The target is a glycosyltransferase 2-like domain-containing protein from Thermoprotei.

Target sequence: MRKICVYGTVYNNVPTVEESIKSVWKPEYEIVIVDNYSTDGTWEKLLGLRKEYNLRAYRYRCSRGLGRNIALHMCPENSITAYFDLDTRYNYAYHKIIEASQAYGSMSAPGLVVVEKEFALRRGE

Starting minibinder: QKQEELLNNFELLVPQEHIAHPPKKPSDEEFYENVVDKMIEIHGRAFKELKERGYEKMSKEEIQKIKNKADQEQQEVLEKARKEQ

Predicted starting complex, target first:
Amino acid sequence: MRKICVYGTVYNNVPTVEESIKSVWKPEYEIVIVDNYSTDGTWEKLLGLRKEYNLRAYRYRCSRGLGRNIALHMCPENSITAYFDLDTRYNYAYHKIIEASQAYGSMSAPGLVVVEKEFALRRGE
Amino acid sequence: QKQEELLNNFELLVPQEHIAHPPKKPSDEEFYENVVDKMIEIHGRAFKELKERGYEKMSKEEIQKIKNKADQEQQEVLEKARKEQ
């Protein structure tokens, strides 16, 4: 089974970032987040969540699209990658789609793309 | 490659909740949980077919036909589930 990498980008979402992370988290997932130099406490909250949520956090001054792409590139090679928004609560379907992607390869939903990393990199560039 | 663009637009219609602006109607979690496996199977088989046939070898029309069938099957599942609600 391929490793799972859940990734996203964020700017000034301190009220929602922890809830979003918790909603997508599983112990076997790696979570990668690019922060666009938030000024509202988002970065500090991410740093505090790193150990509990197997989370890696990076800072770049970037557009939302570039931040998403940077986070994707930080995912492990040969992983199944799943994008998420840091202002959204995801339900059971998010995890079912990721689980199904191990068998089907890639899956897609509004606001969610779960693809093999090598396929996702081709889409991004 | 334009075939890859069509592939990237395959979608499952499963609701997610924006935290700051939640929907005014409560979501029916049981309703969507009861249909999500069928929706996943429909779209998963479609994507697996595209990978096995080699989507870069397929025309845009062939890819769109597979997508349209999956989209239609998903809508039929949702409509049937709404009527049984």
């Amino acid at each position: 089974m391929r490793k799972i990498c859940v990734y996203g980008t964020v700017y000034n979402n301190v009220p929602t970032v922890e809830e979003s992370i918790k909603s997508v988290w599983k112990p076997e997932y790696e979570i990668v987040i690019v922060d666009n130099y938030s000024t509202d406490g988002t970065w500090e909250k991410l740093l505090g969540l790193r150990k509990e949520y197997n989370l890696r956090a990076y800072r770049y001054r970037c557009s939302r699209g570039l931040g998403r792409n940077i986070a994707l590139h930080m995912c492990p090679e040969n992983s199944i990658t799943a994008y998420f928004d840091l202002d959204t609560r995801y339900n059971y379907a998010y995890h079912k789609i990721i689980e199904a992607s191990q068998a089907y390869g890639s899956m897609s939903a509004p606001g969610l793309v779960v693809v093999e990393k090598e396929f996702a990199l081709r889409r991004g560039e | 490659q334009k075939q890859e663009e069509l592939l990237n637009n395959f979608e499952l219609l499963v609701p997610q909740e924006h935290i700051a602006h939640p929907p005014k109607k409560p979501s029916d979690e049981e309703f969507y949980e009861n249909v999500v496996d069928k929706m996943i199977e429909i779209h998963g088989r479609a994507f697996k077919e595209l990978k096995e046939r080699g989507y870069e070898k397929m025309s845009k029309e062939e890819i769109q036909k597979i997508k349209n069938k999956a989209d239609q099957e998903q809508q039929e599942v949702l409509e049937k589930a709404r009527k049984e609600q």

All structures and binding outcomes here are computed predictions, and none has been measured.

## Round 1

Problem: H18Y and A20R alter binder helix 2. The starting design has no reliable placement on the target, so neither old residue has assignable contacts. What happens?

Solution: Predicted affinity rises, and this becomes the template, the best design so far, on which further swaps are made. R20 forms a salt bridge with target D85, rests against T88 and Y90, and hydrogen-bonds to the G111 backbone. Y18's backbone bonds to target N91. Charge pairing plausibly helps, though neither swap is tested alone.

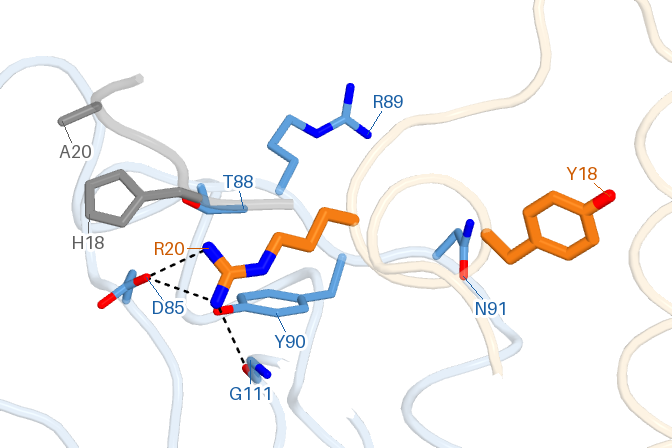
A20R and H18Y near target D85, Y90 and N91, with old side chains gray, new ones orange and target residues blue. These views use one predicted model apiece and draw its polar contacts as dashes; the description keeps to bonds found in a majority of the models.

## Round 2

Problem: In helix 3, binder E33 touches target Y92 and bonds to it through its backbone, while I40 lies against target K96, I97, A100 and M107. How do E33P and I40N fare?

Solution: Predicted affinity falls, and the template stays. The placement becomes uncertain. Proline may distort the helix, and polar asparagine may suit the largely nonpolar patch poorly.

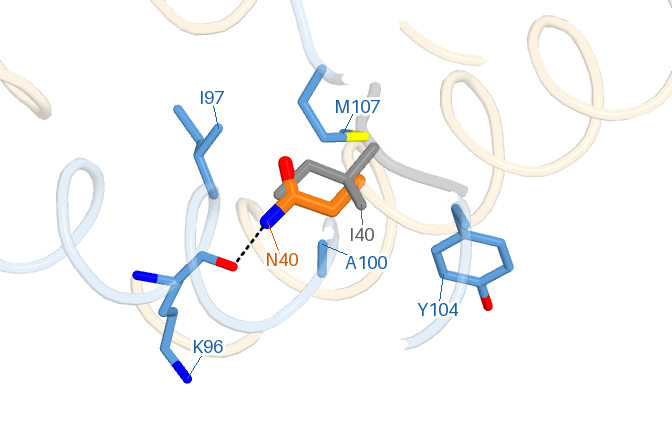
I40N beside target K96, I97, A100 and M107.

## Round 3

Problem: Binder Q16, in helix 2, grazes target P110 and G111. What does Q16W do?

Solution: Predicted affinity holds about level, and the swap is dropped. W16 leans on target Y90, but binder R20 loses its salt bridge to D85, so gain and loss may cancel.

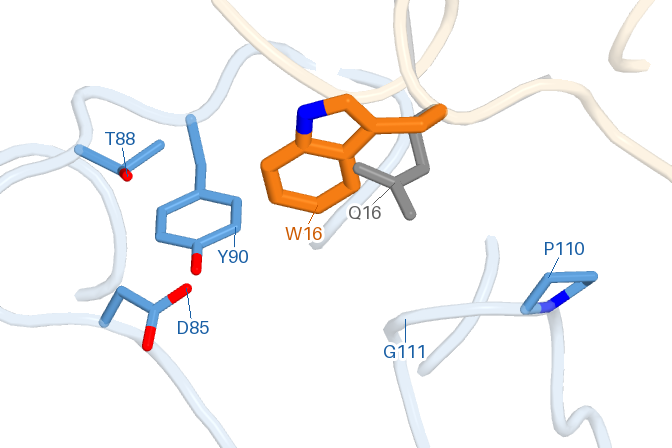
Q16W with target D85, Y90, P110 and G111.

## Round 4

Problem: Binder loop residue L12 contacts target I97 and A109 and pairs backbones with S108. R20 engages target D85, T88, Y90 and G111. What follows from L12D with R20M?

Solution: Predicted affinity falls steeply, leaving no dependable pose. Aspartate brings charge to a nonpolar spot and methionine cannot form a salt bridge, but their effects are not separated here.

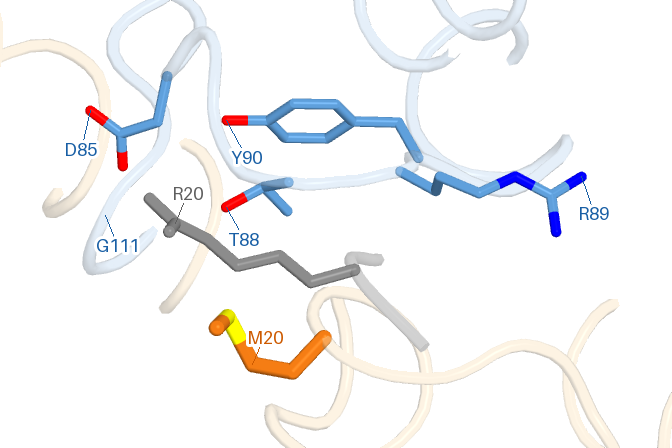
R20M, overlaid on the earlier pose, near target D85, T88 and Y90.

## Round 5

Problem: Binder Y18 bonds through its backbone to target N91, while K67, in helix 4, has no lasting target contact. What about Y18L with K67I?

Solution: The pair lowers predicted affinity and unsettles the placement. The contacts do not explain why, since leucine could make the same backbone bond.

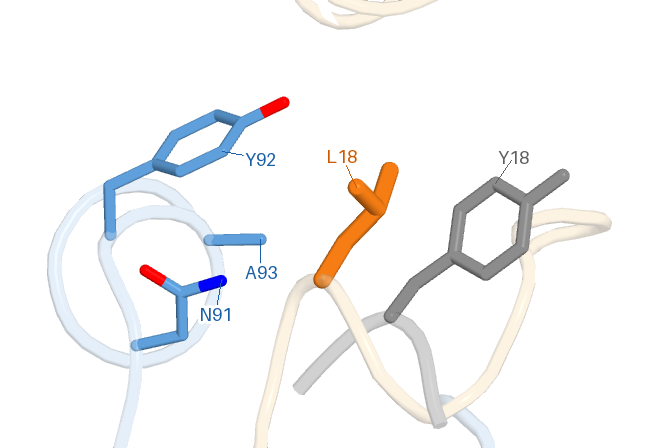
Y18L beside target N91, Y92 and A93.

## Round 6

Problem: Binder I19, in helix 2, nestles among target Y90, Y94, I97 and L112 and pairs backbones with N91. How does I19A perform?

Solution: There is a large fall in predicted affinity, and no clear pose remains. Alanine probably leaves this hydrophobic pocket underfilled.

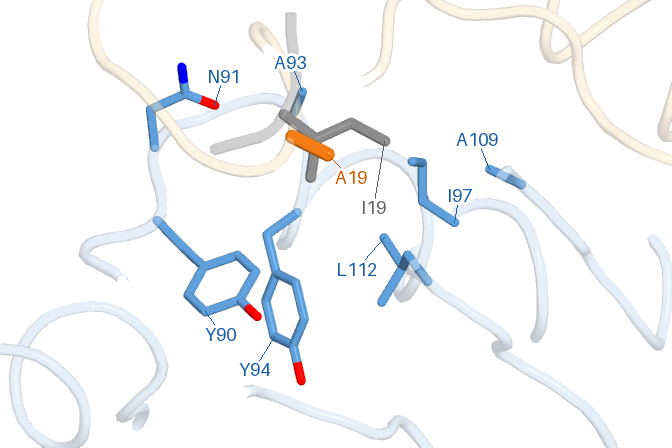
I19A among target Y90, Y94, I97 and L112.

## Round 7

Problem: Binder loop residue E11 brushes target S108, A109 and P110, and K48, in helix 3, makes no consistent contact. What do E11I and K48L bring?

Solution: Predicted affinity rises, and both swaps enter the template. I11 meets target S106 and M107, and L48 meets target Y104. The added nonpolar packing seems to outweigh losing binder E33's bond to Y92 and binder I40's contact with M107, though either swap could be responsible.

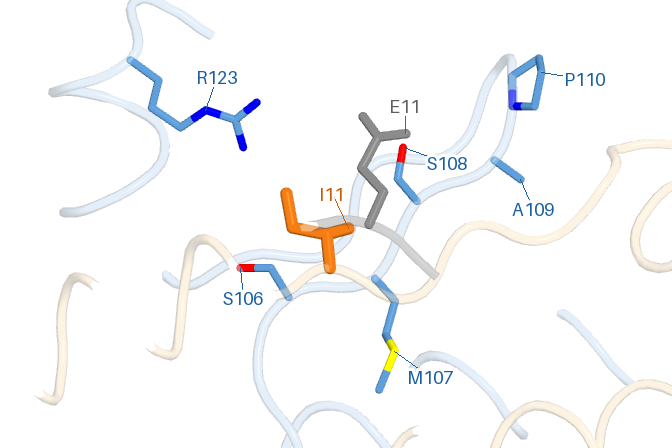
E11I near target S106, M107, S108 and A109.

## Round 8

Problem: Binder R20 now bridges to target D85, lies along T88 and Y90, and hydrogen-bonds to T88 and the P110 backbone. What is the effect of R20Q?

Solution: Predicted affinity falls. Q20 still touches target T88 and Y90, but the salt bridge and hydrogen bonds disappear, probably because glutamine is shorter and neutral. New contacts elsewhere apparently fail to compensate.

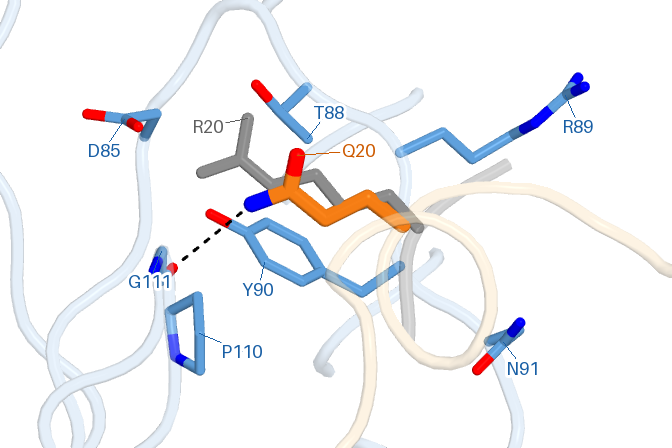
R20Q with target D85, T88, Y90 and P110.

## Round 9

Problem: Binder L12 pairs backbones with target S106 and S108 and touches M107. V36, in helix 3, sits against target A93. How do L12F and V36E turn out?

Solution: Predicted affinity falls sharply, and the binder cannot be placed reliably. Phenylalanine may crowd the loop, glutamate may be ill suited to a small nonpolar partner, or both.

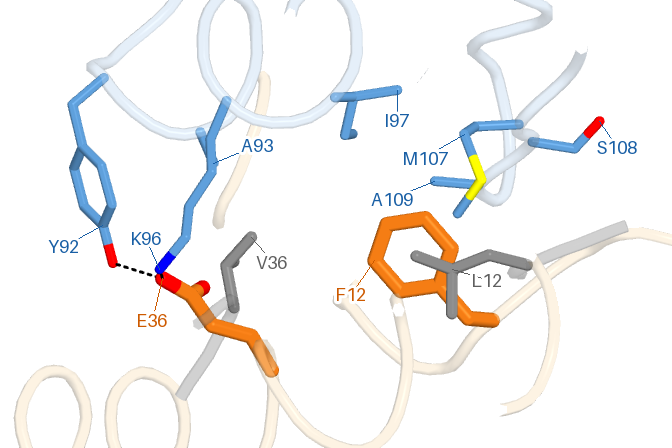
L12F and V36E near target A93, M107 and S108.

## Round 10

Problem: Binder loop residue L13 skims target S108, and Q16 rests on target P110. What comes of L13R with Q16A?

Solution: Little changes in predicted affinity, so the template stands. R13 finds no steady partner, A16 only grazes P110, and binder N8 gains a hydrogen bond to target R123. Neither old contact appears essential.

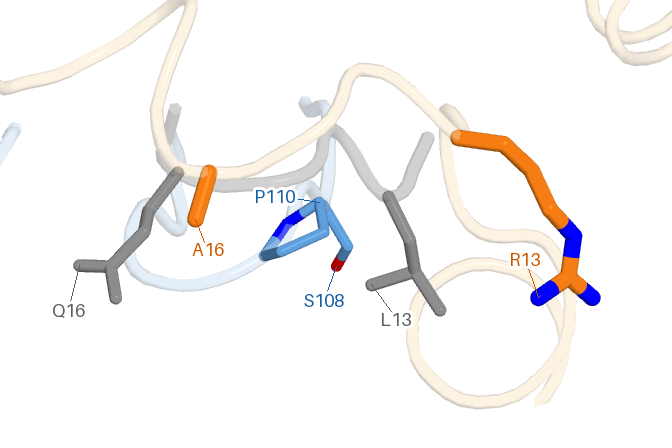
Q16A and L13R beside target S108 and P110.

## Round 11

Problem: Binder Y32, in helix 3, makes only glancing contact with target N91. What does Y32E do?

Solution: Predicted affinity falls a long way, and the pose becomes doubtful. So faint a contact does not explain this; perhaps the ring supports the binder's own fold.

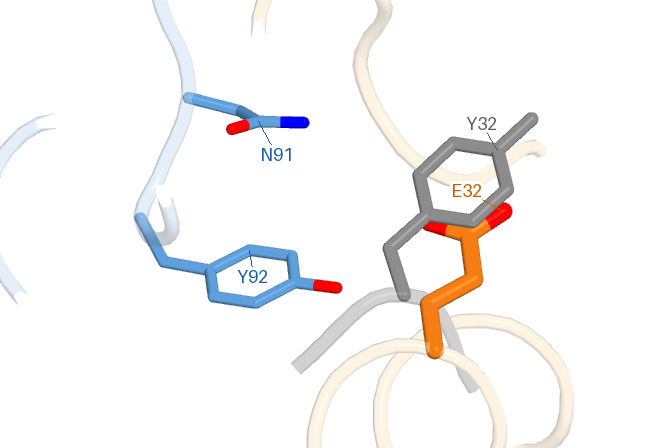
Y32E near target N91 and Y92.

## Round 12

Problem: Binder R20 engages target D85, T88, Y90 and P110, while E33 lies against target Y92 and K96. What happens with R20W and E33W?

Solution: Together they lower predicted affinity. W20 keeps the packing against target T88 and Y90 but none of the polar bonds, and W33 covers target N91, Y92 and A93. The unreplaced salt bridge may matter, as may binder I40's shift from A100 and Y104 to M107.

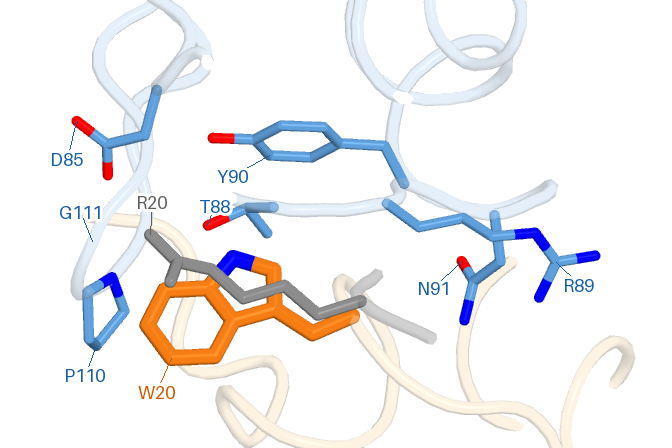
R20W with target D85, T88 and Y90.

## Round 13

Problem: Binder N8, in helix 1, touches target F119 and bonds through its backbone to S106. R20 has the same partners, including target D85. How does N8D with R20M fare?

Solution: Predicted affinity is roughly unchanged, and neither swap is kept. M20 lies against target T88, Y90 and G111, while D8 forms a salt bridge with target R123. That bridge and new packing by binder Q3 and L7 may offset the loss at D85.

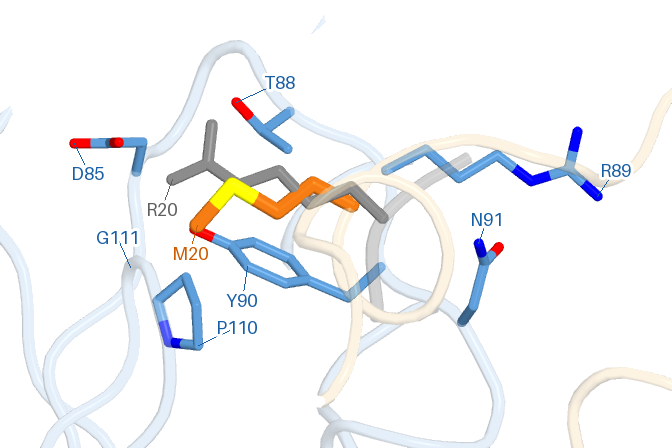
R20M beside target D85, T88, Y90 and G111.

## Round 14

Problem: Binder I19 contacts target A93, A109 and L112 and pairs backbones with N91, while L48 touches target Y104. What results from I19Q and L48I?

Solution: Predicted affinity falls heavily, with no trustworthy placement. Polar glutamine in a hydrophobic pocket is the likelier cause, given I19A, but L48I may contribute.

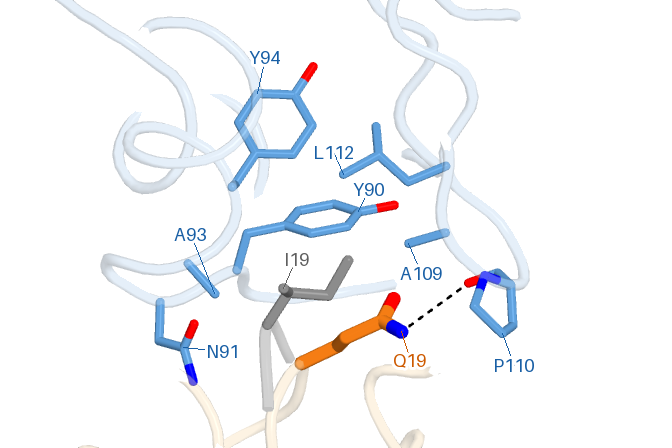
I19Q among target N91, A93, A109 and L112.

## Round 15

Problem: Binder F47, in helix 3, lies against target Y104 and G105. How does F47K perform?

Solution: Predicted affinity rises sharply, and K47 joins the template. It hydrogen-bonds to the target S106 backbone and runs alongside M107, while binder V36 and D37 gain contact with target Y92. Lysine probably suits this site because its hydrocarbon stem can pack while its amine reaches a backbone carbonyl.

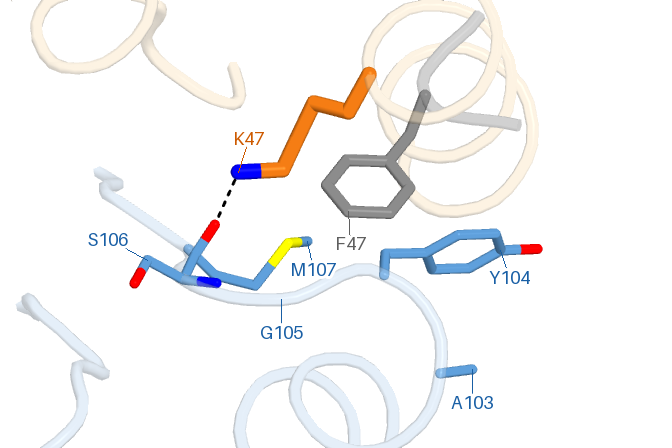
F47K near target Y104, G105, S106 and M107.

## Round 16

Problem: Binder L12 now touches target I97 and A109 and pairs backbones with S108, and L48 rests on target Y104. What do L12W and L48V do?

Solution: A steep fall in predicted affinity follows. W12 contacts target M107, S108 and A109 and bonds to the S108 backbone, but the I97 contact and backbone pairing are gone. V48 still reaches Y104, so a loop displaced by the bulky ring is the likelier explanation, though it is not isolated.

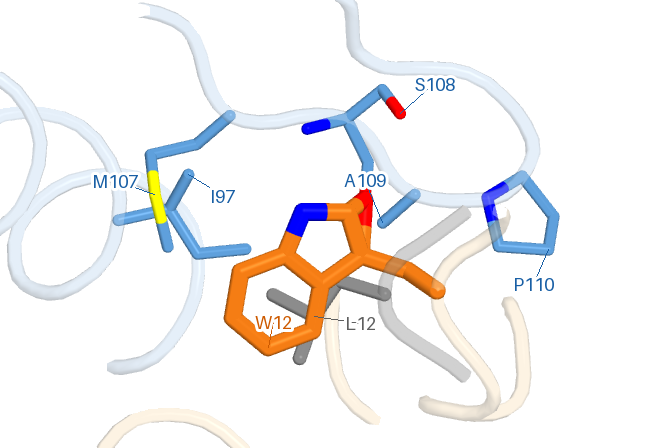
L12W with target I97, M107, S108 and A109.

## Round 17

Problem: Binder loop residue L13 has no persistent target contact in this template. What is the effect of L13N?

Solution: Predicted affinity falls greatly. N13 also lacks a steady partner, and binder D37 trades packing on target Y92 for a salt bridge with K96. The contacts offer no clear explanation, although asparagine might change the loop's preferred shape.

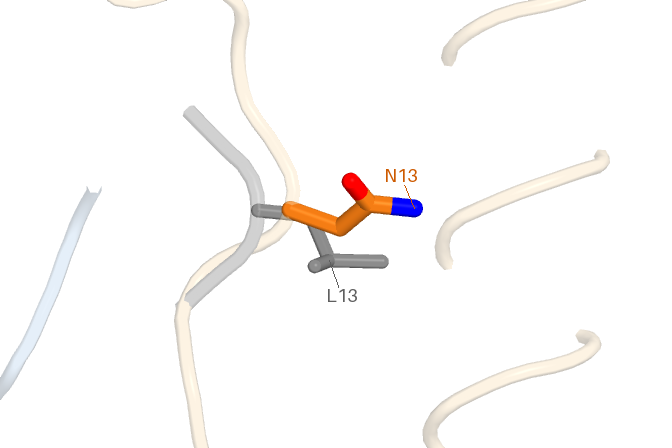
L13N, with no target residue near enough to be drawn.

## What the target favors

The best design is the round 15 template, carrying E11I, H18Y, A20R, F47K and K48L, with predicted affinity far above the start.

Final sequence: QKQEELLNNFILLVPQEYIRHPPKKPSDEEFYENVVDKMIEIHGRAKLELKERGYEKMSKEEIQKIKNKADQEQQEVLEKARKEQ

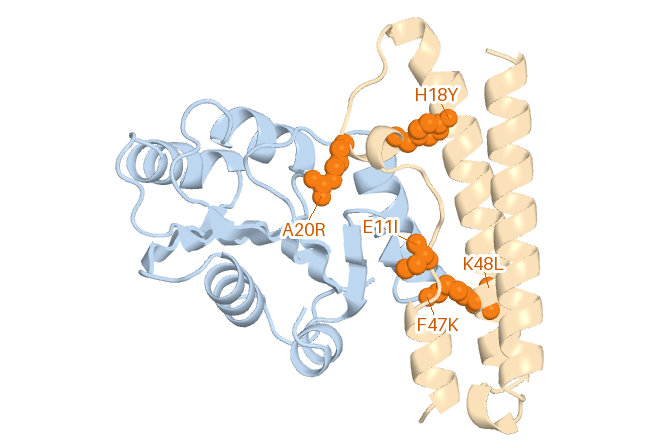
The whole final complex, with the target pale blue, the binder pale orange and side chains that differ from the start as orange spheres.

The predictions favor aliphatic anchors that also pair backbones with the target. Binder I19 sits among target A93, Y94, I97 and L112 and bonds to N91, while binder L12 meets target I97 and A109 and bonds to S108. Along helix 3, nonpolar V36, I40 and L48 cover the target helix from Y92 to Y104.

Long, positively charged side chains are favored at binder position 20, where arginine reaches target D85 and T88, and at 47, where lysine reaches the target S106 backbone. Replacing R20 is tolerated only in a variant that gains a salt bridge elsewhere. Binder position 16 is more forgiving.

The predictions argue against shrinking I19 and, on the evidence of paired swaps, against charge or aromatic bulk at 12, polar residues at 19, 36 and 40, and proline at 33. They also disfavor Y32E and L13N, so a binder residue with little target contact is not necessarily free to change.